# Substitutions in a minibinder against an AsnC/Lrp ligand-binding domain protein

Target sequence: MTLFTQVNAILSDDRKFYKDNGCVKSEVKELSFVAKCFEDVHQILGIKVEPGKEPEILRELEKLPEVAAIYKSLGDYDLIALLSIEDSRELTKFVVETVRRMKGVVDTKTTLIRK

Starting binder sequence: SKKKKLSPAETYMAMIQFVAMLYGNKYQEKADEAKKEIEEFAEKHPGEEEKIAEKGEEIFLEFVKKVLEEENQ

In silico complex, binder last:
């Protein structure tokens, strides 16, 4: 199995693309195409939810224009959201006032790509 | 516009972080090392966007290889 095939296996796992930016499901021939899809990703948000609340929270997250893509995590988080928020004050407001106030959200972890 | 888009270095750092977070915290230290390596290369090669993208790709693929090797065993 080539390294490119391995990358596609991670990125195209059919189990859990809840919302995507269209790049993960395409027939990707070059990693540079996948990289173009990440050029607008300013933050990656890990979200842990109460058991049984995933469908409700997913439905709320899917509606939000700040959320470019949503994936299921295989680890400590239940969901991974890709965010495109340039302003740090808008990011804080979005996380604190929108995401963390959703009923059933237990915790979040924000990773900034650009410092 | 550069203000809205990540640089090549930042883009591969985002891809590394995304893969790491799919697995929780298990690979976060390796991801941080990989991202730092990209960042340091970019700092030593200002304006060399093609070389930075090539290095970023190399580092990203090595990180993914390590992750998949551990997950398959």
């Amino acid at each position: 199995m080539t390294l490119f095939t391995q990358v596609n296996a991670i990125l195209s796992d059919d189990r859990k693309f809840y919302k995507d930016n269209g790049c993960v499901k395409s027939e990707v021939k070059e990693l540079s195409f996948v990289a173009k899809c990440f050029e607008d990703v300013h933050q990656i948000l890990g979200i842990k939810v109460e058991p049984g609340k995933e469908p409700e929270i997913l439905r709320e997250l899917e509606k939000l224009p700040e959320v470019a893509a949503i994936y299921k995590s295989l680890g400590d988080y239940d969901l991974i959201a890709l965010l495109s928020i340039e302003d740090s004050r808008e990011l804080t407001k979005f996380v604190v006032e929108t995401v963390r106030r959703m009923k059933g959200v237990v915790d979040t972890k924000t990773t900034l790509i650009r410092k | 516009s550069k203000k809205k888009k990540l640089s090549p270095a930042e883009t591969y750092m985002a891809m590394i972080q995304f893969v790491a977070m799919l697995y929780g915290n298990k690979y976060q230290e390796k991801a941080d090392e990989a991202k730092k390596e990209i960042e340091e290369f970019a700092e030593k090669h200002p304006g060399e966007e093609e070389k930075i993208a090539e290095k970023g790709e190399e580092i990203f693929l090595e990180f993914v290889k390590k992750v998949l090797e551990e997950e398959n065993q």

The target was a protein from unclassified Theionarchaea containing the ligand-binding domain of AsnC/Lrp transcription regulators. The 73-residue binder laid its first helix across a hydrophobic surface that included target Phe38, Ile44, Tyr71 and Ile80. Its N-terminal loop ran beside target Glu39 and His42, and its third helix covered target Leu3, Val7 and Leu31.

All structures and outcomes here are computational predictions, untested by experiment. Each trial modified the best design so far, called the reference, and was compared with it.

## Trial 1

With leucine 61 to tyrosine, the binder was predicted to hold the target about as tightly as the reference. The ring kept leucine's contacts with target Leu3 and Leu31 and also reached Phe4 and Val7, without evident benefit. Leucine was retained.

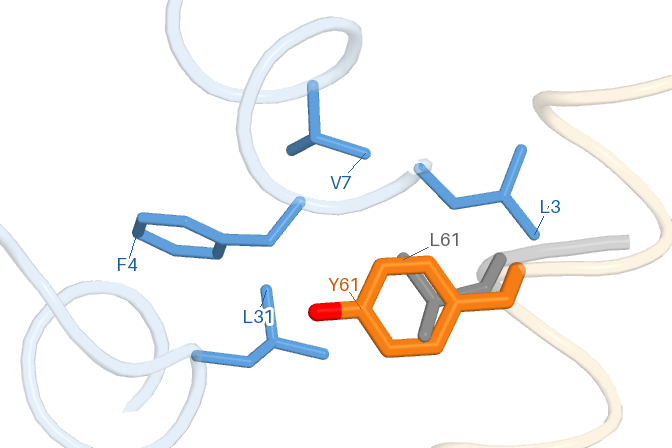
Leucine 61 to tyrosine, with the old side chain in gray, the new one in orange, and target Leu3, Phe4, Val7 and Leu31 in blue. Each close-up shows one of several predicted models, with close polar atoms joined by dashes; the text follows the consensus of the predictions, so the two can differ.

## Trial 2

Lysine 4 to histidine and leucine 6 to asparagine were together predicted to stabilize the complex. Asn6 gave up leucine's packing against target Ile113 and Arg114 but hydrogen-bonded to the backbone of target Phe38 and Val41, while His4 added a backbone hydrogen bond to target Glu86. A small amide suits exposed backbone and may have anchored the loop, although neither substitution was tested alone. This variant became the reference.

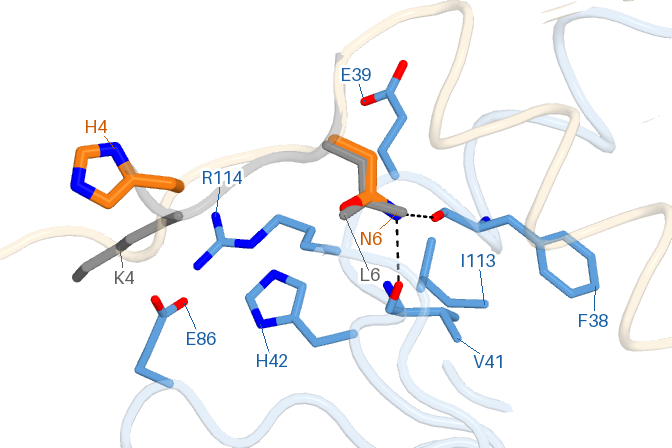
Leucine 6 to asparagine and lysine 4 to histidine, with target Phe38, Val41, His42 and Glu86.

## Trial 3

The variant combining lysine 3 to leucine, glutamate 10 to tryptophan, methionine 21 to leucine and glutamate 57 to tyrosine was predicted to bind far worse. The original residues had touched target Glu86, Arg114, Ile44 and Leu31, respectively. No reliable bound structure emerged to show which substitution mattered, and all were discarded.

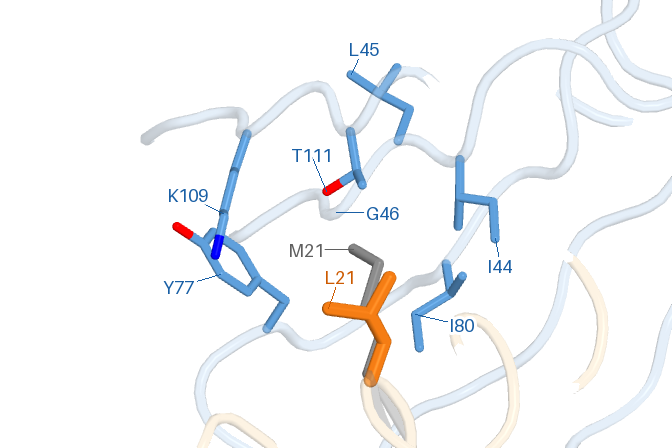
Methionine 21 to leucine, with target Ile44, Tyr77 and Ile80.

## Trial 4

Given lysine 30 to leucine, the variant was expected to roughly equal the reference in binding. Neither side chain made lasting contact with the target from this position in the second helix, and lysine stayed.

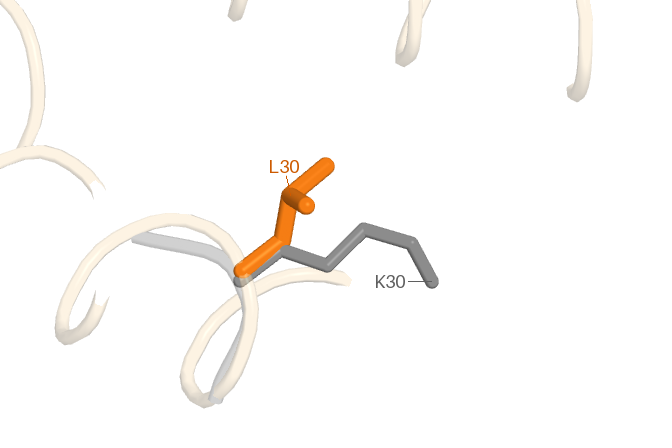
Lysine 30 to leucine, with no target residue near enough to draw.

## Trial 5

Under lysine 3 to alanine and asparagine 6 to tyrosine, the modelled interface became far weaker, and the pair was rejected. Lys3 had hydrogen-bonded to the target backbone at Ser84, and Asn6 at Phe38 and Val41. Losing these bonds was a plausible cause, but the variant could not be placed on the target with confidence.

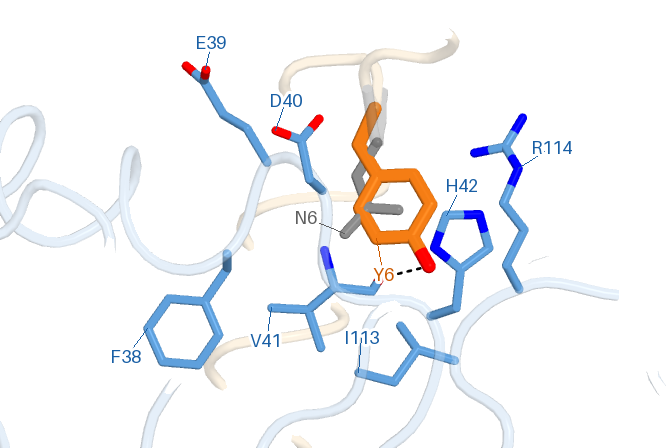
Asparagine 6 to tyrosine, with target Phe38, Glu39 and Val41.

## Trial 6

After tyrosine 12 to phenylalanine, alanine 14 to arginine, phenylalanine 60 to isoleucine and lysine 65 to threonine, predicted binding moved sharply downward. Ala14 had sat against target Phe38 and Ile113, where a long, charged arginine might not fit. Without a dependable structure this remained conjecture, and the reference stood.

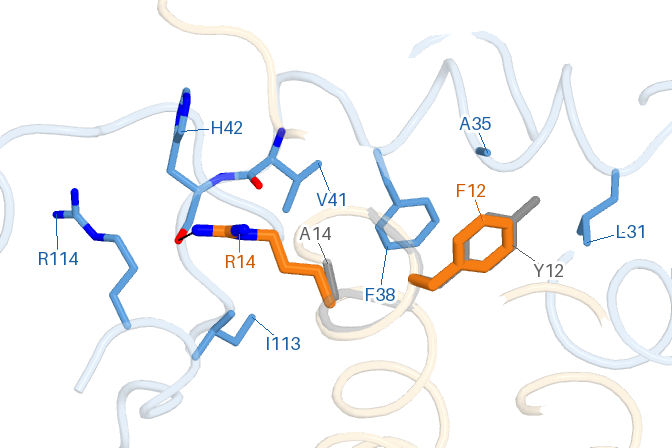
Alanine 14 to arginine and tyrosine 12 to phenylalanine, with target Ala35, Phe38 and Ile113.

## Trial 7

With asparagine 6 to histidine, phenylalanine 18 to glutamate, glycine 24 to leucine and phenylalanine 60 to tyrosine, the binder was predicted to hold the target far more loosely. Phe18 had occupied a pocket lined by target Leu11, Phe38, Tyr71 and Leu82. Burying a carboxylate there would probably be costly, though the variant's placement was uncertain and the other substitutions may have contributed. None was kept.

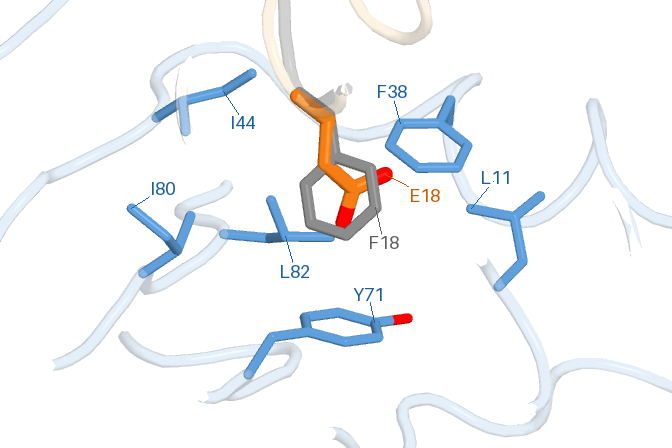
Phenylalanine 18 to glutamate, overlaid on the earlier design's pose, with target Leu11, Phe38, Tyr71 and Leu82.

## Trial 8

Asparagine 6 to leucine, glutamine 17 to aspartate, glutamate 57 to threonine and leucine 61 to lysine were computed to destabilize the complex greatly. Leu6 regained contact with target Ile113 but lacked asparagine's hydrogen bonds to target Phe38 and Val41. The shorter Asp17 no longer reached target Ile44, and Lys61 brought a charge beside target Leu3 and Leu31. Any of these could have hurt, and the set was dropped.

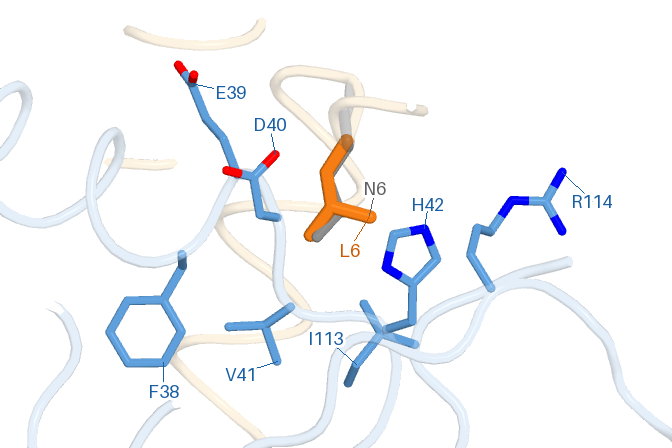
Asparagine 6 to leucine, with target Phe38, Val41 and Ile113.

## Trial 9

The phenylalanine 18 to leucine variant was predicted to bind better and became the reference. Leucine kept the contacts with target Phe38 and Tyr71 but lost those with Leu11 and Leu82. Meanwhile, binder Tyr12 reached target Leu31, and binder Leu22 reached target Tyr71. The smaller hydrophobic side chain may have let the first helix settle more closely.

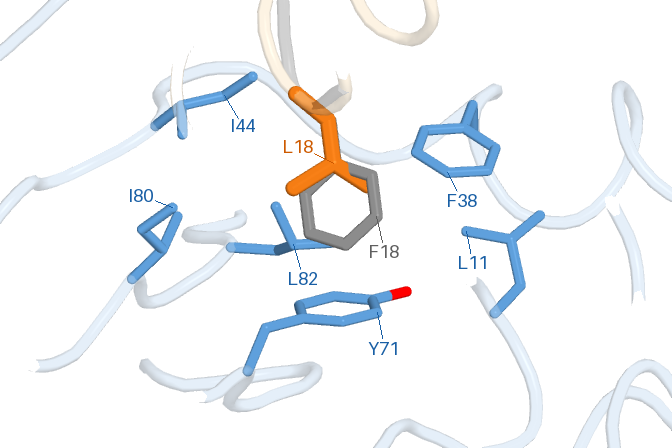
Phenylalanine 18 to leucine, with target Leu11, Phe38, Tyr71 and Leu82.

## Trial 10

Given threonine 11 to valine and valine 19 to leucine, the variant was expected to bind about as well as the reference. Val11 added target Glu39 to threonine's contacts with Ala35 and Phe38, and Leu19 newly touched target Ile10. The extra packing brought no clear advantage and was not carried forward.

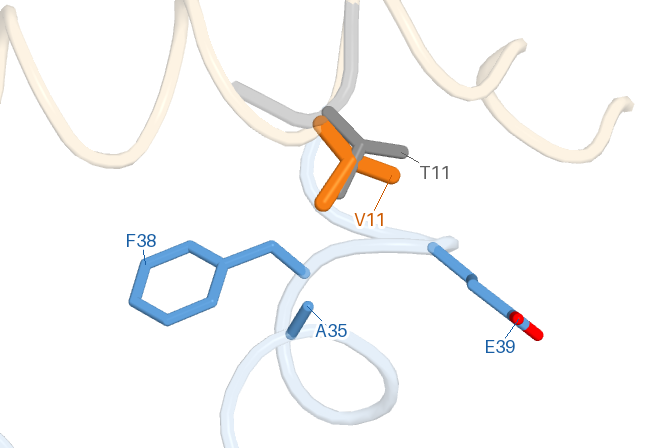
Threonine 11 to valine, with target Ala35, Phe38 and Glu39.

## Trial 11

Under methionine 15 to tyrosine, the predicted interface became far weaker. Methionine had rested against target Leu31, Ala35 and Phe38. Tyrosine kept Phe38 but otherwise shifted to target Val7, Leu11 and Val34, and binder Tyr12 lost target Ala35. A rigid ring with a polar tip apparently fitted this hydrophobic patch less well than flexible methionine, which was retained.

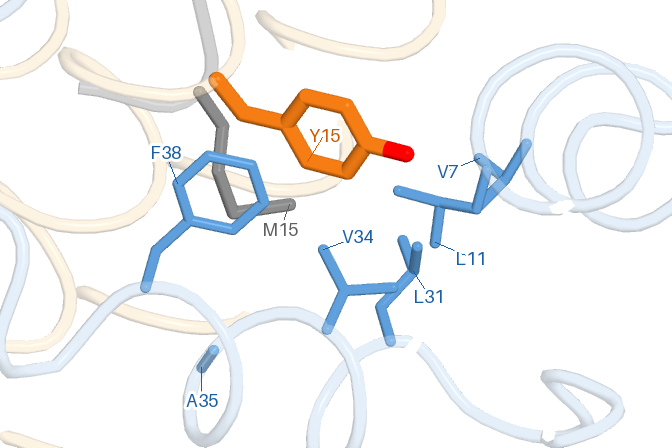
Methionine 15 to tyrosine, with target Val7, Leu11, Leu31, Val34, Ala35 and Phe38.

## Trial 12

After threonine 11 to lysine, asparagine 25 to glutamate, lysine 35 to methionine and lysine 66 to glutamate, modelled binding moved upward. Lys11 kept threonine's contacts and extended along target Glu39. Glu25 formed a backbone hydrogen bond to target Asp76, which asparagine had only grazed, although this brought like charges together. Binder positions 35 and 66 had no persistent target contact before or after. The gain could not be assigned to one substitution, and all entered the new reference.

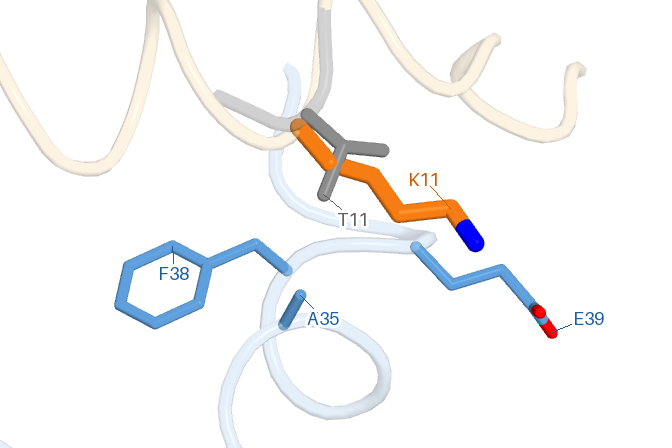
Threonine 11 to lysine, with target Ala35, Phe38 and Glu39.

## Trial 13

With methionine 13 to asparagine, methionine 21 to leucine, tyrosine 23 to histidine and glutamate 57 to leucine, the binder was predicted to hold the target more loosely. Position 21 lost target Ile80, and position 23 lost target Leu74. New contacts with target Arg114, including a hydrogen bond from Asn13, seemingly did not offset the lost hydrophobic packing. The reference was unchanged.

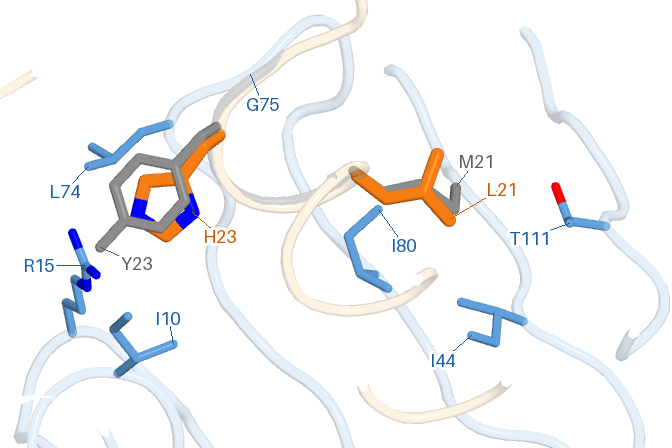
Methionine 21 to leucine and tyrosine 23 to histidine, with target Ile10, Ile44, Leu74 and Ile80.

## Trial 14

Methionine 21 to threonine was predicted to destabilize the complex. Threonine still touched target Ile44 and Ile80, but the backbone hydrogen bond to target Ser73 disappeared. Binder Leu18 and Leu22 also lost target Leu82 and Tyr71, respectively. The short, β-branched residue may have disturbed the end of the helix, and methionine stayed.

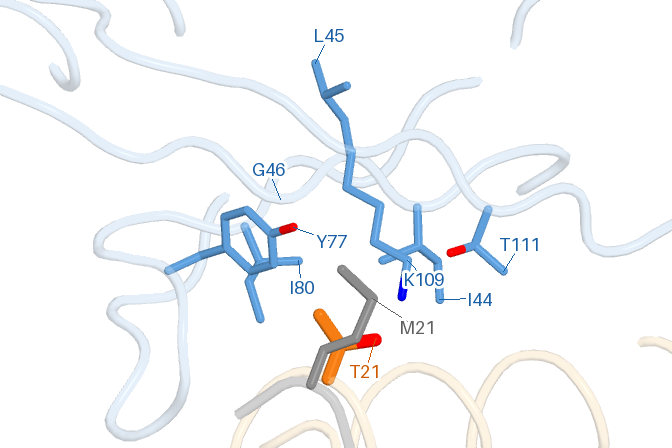
Methionine 21 to threonine, with target Ile44, Tyr77 and Ile80.

## Trial 15

The phenylalanine 60 to isoleucine variant was predicted to bind about equally well and was not adopted. Isoleucine only brushed target Val7 and Leu31, against which the ring had packed, while binder Met15 gained target Leu11. The ring therefore appeared dispensable in this design.

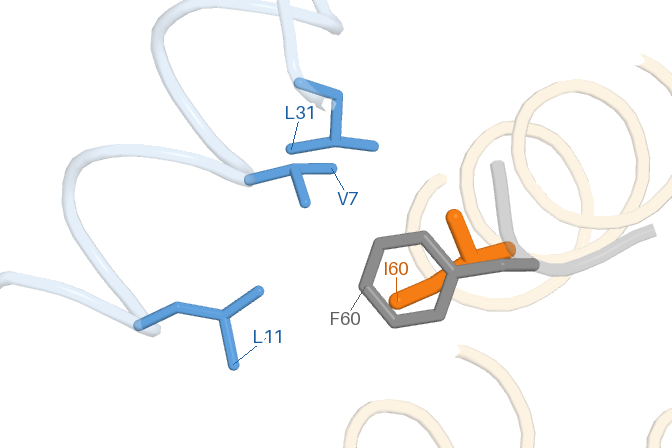
Phenylalanine 60 to isoleucine, with target Val7, Leu11 and Leu31.

## Trial 16

Given asparagine 6 to tyrosine and tyrosine 12 to glutamate, the variant was expected to fall far short of the reference in binding. It lacked the amide that had bonded to the target backbone and carried a charge where Tyr12 had covered target Leu31 and Ala35. Either could have been responsible, but no trustworthy complex was obtained. Both were discarded.

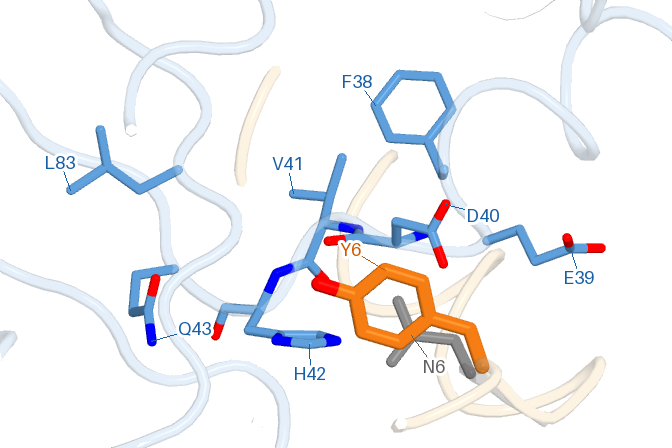
Asparagine 6 to tyrosine, overlaid on the earlier design's pose, with target Phe38, Glu39 and Val41.

## Trial 17

Under lysine 2 to glutamate, the computed interface became neither clearly stronger nor weaker. Both side chains merely skimmed target Glu86, probably too loosely for the charge reversal to matter. Lysine was kept.

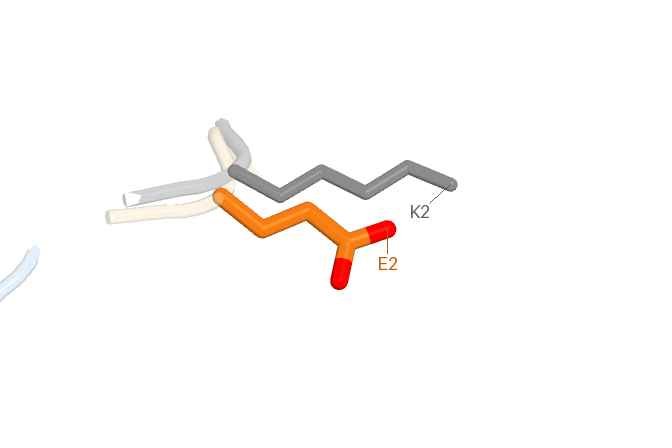
Lysine 2 to glutamate, with no target residue near enough to draw.

## Trial 18

After leucine 18 to phenylalanine, methionine 21 to serine, tyrosine 23 to phenylalanine and phenylalanine 60 to leucine, predicted binding moved downward. Ser21 lost target Ile44 and the hydrogen bond to target Ser73, Phe23 lost target Ile10, and Leu60 scarcely reached the target. The decline agreed with the single substitutions at positions 18 and 21, though its cause was not isolated. The reference stood.

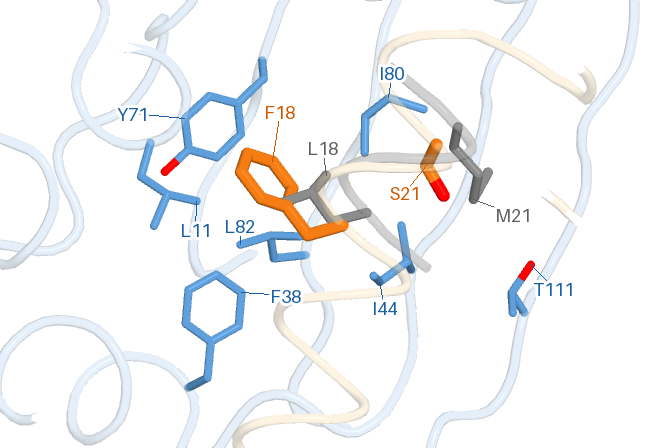
Leucine 18 to phenylalanine and methionine 21 to serine, with target Phe38, Ile44, Tyr71 and Ile80.

## Trial 19

With lysine 11 to valine and glutamate 25 to aspartate, the binder was predicted to hold the target much as the reference did. Val11 kept the contacts with target Ala35, Phe38 and Glu39, suggesting that lysine's charge was not essential. Asp25 preserved both the backbone hydrogen bond to target Asp76 and the like charge beside it. Neither was adopted.

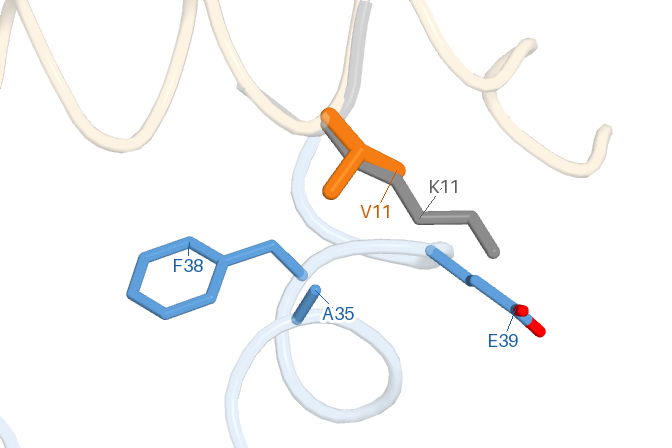
Lysine 11 to valine, with target Ala35, Phe38 and Glu39.

## Final design and target preferences

The best design came from trial 12 and had a confidently modelled interface, with predicted binding far better than at the start. It carried the substituted residues His4, Asn6, Lys11, Leu18, Glu25, Met35 and Glu66.

Final binder sequence: SKKHKNSPAEKYMAMIQLVAMLYGEKYQEKADEAMKEIEEFAEKHPGEEEKIAEKGEEIFLEFVKEVLEEENQ

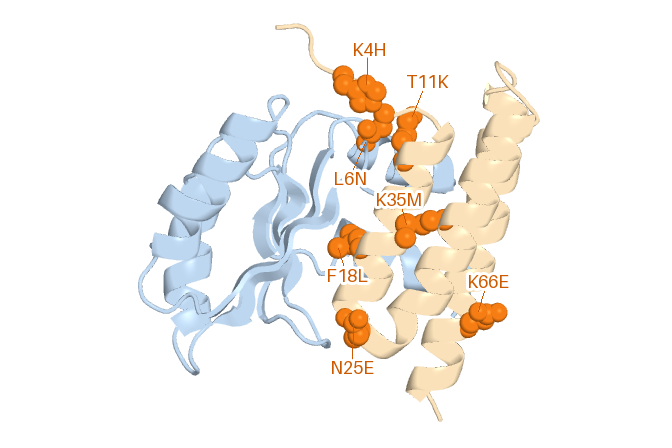
The final complex, with the target in pale blue, the binder in pale orange and the side chains that differ from the start as orange spheres.

The predictions favored nonaromatic hydrophobic side chains at the core of the binder's first helix: Met15 against target Leu31, Ala35 and Phe38, Leu18 in the pocket by target Phe38 and Tyr71, and Met21 against target Ile44 and Ile80. They also favored hydrogen bonds at both ends of that helix, from binder Asn6 to the backbone of target Phe38 and Val41, and from the binder's backbone to the target loop spanning Ser73 to Asp76. The third helix was more tolerant, accepting isoleucine at position 60 or tyrosine at 61.

The clearest choices to avoid in the binder were tyrosine at 15, phenylalanine at 18 and threonine at 21, each disfavored in a single-substitution comparison. Every variant that replaced Asn6, or placed a charge at position 12, 14 or 18, was also predicted to bind far worse, although each carried other substitutions. Overall, the predictions favored a well-fitted hydrophobic helix face with its backbone anchors intact over added bulk or extra peripheral contacts.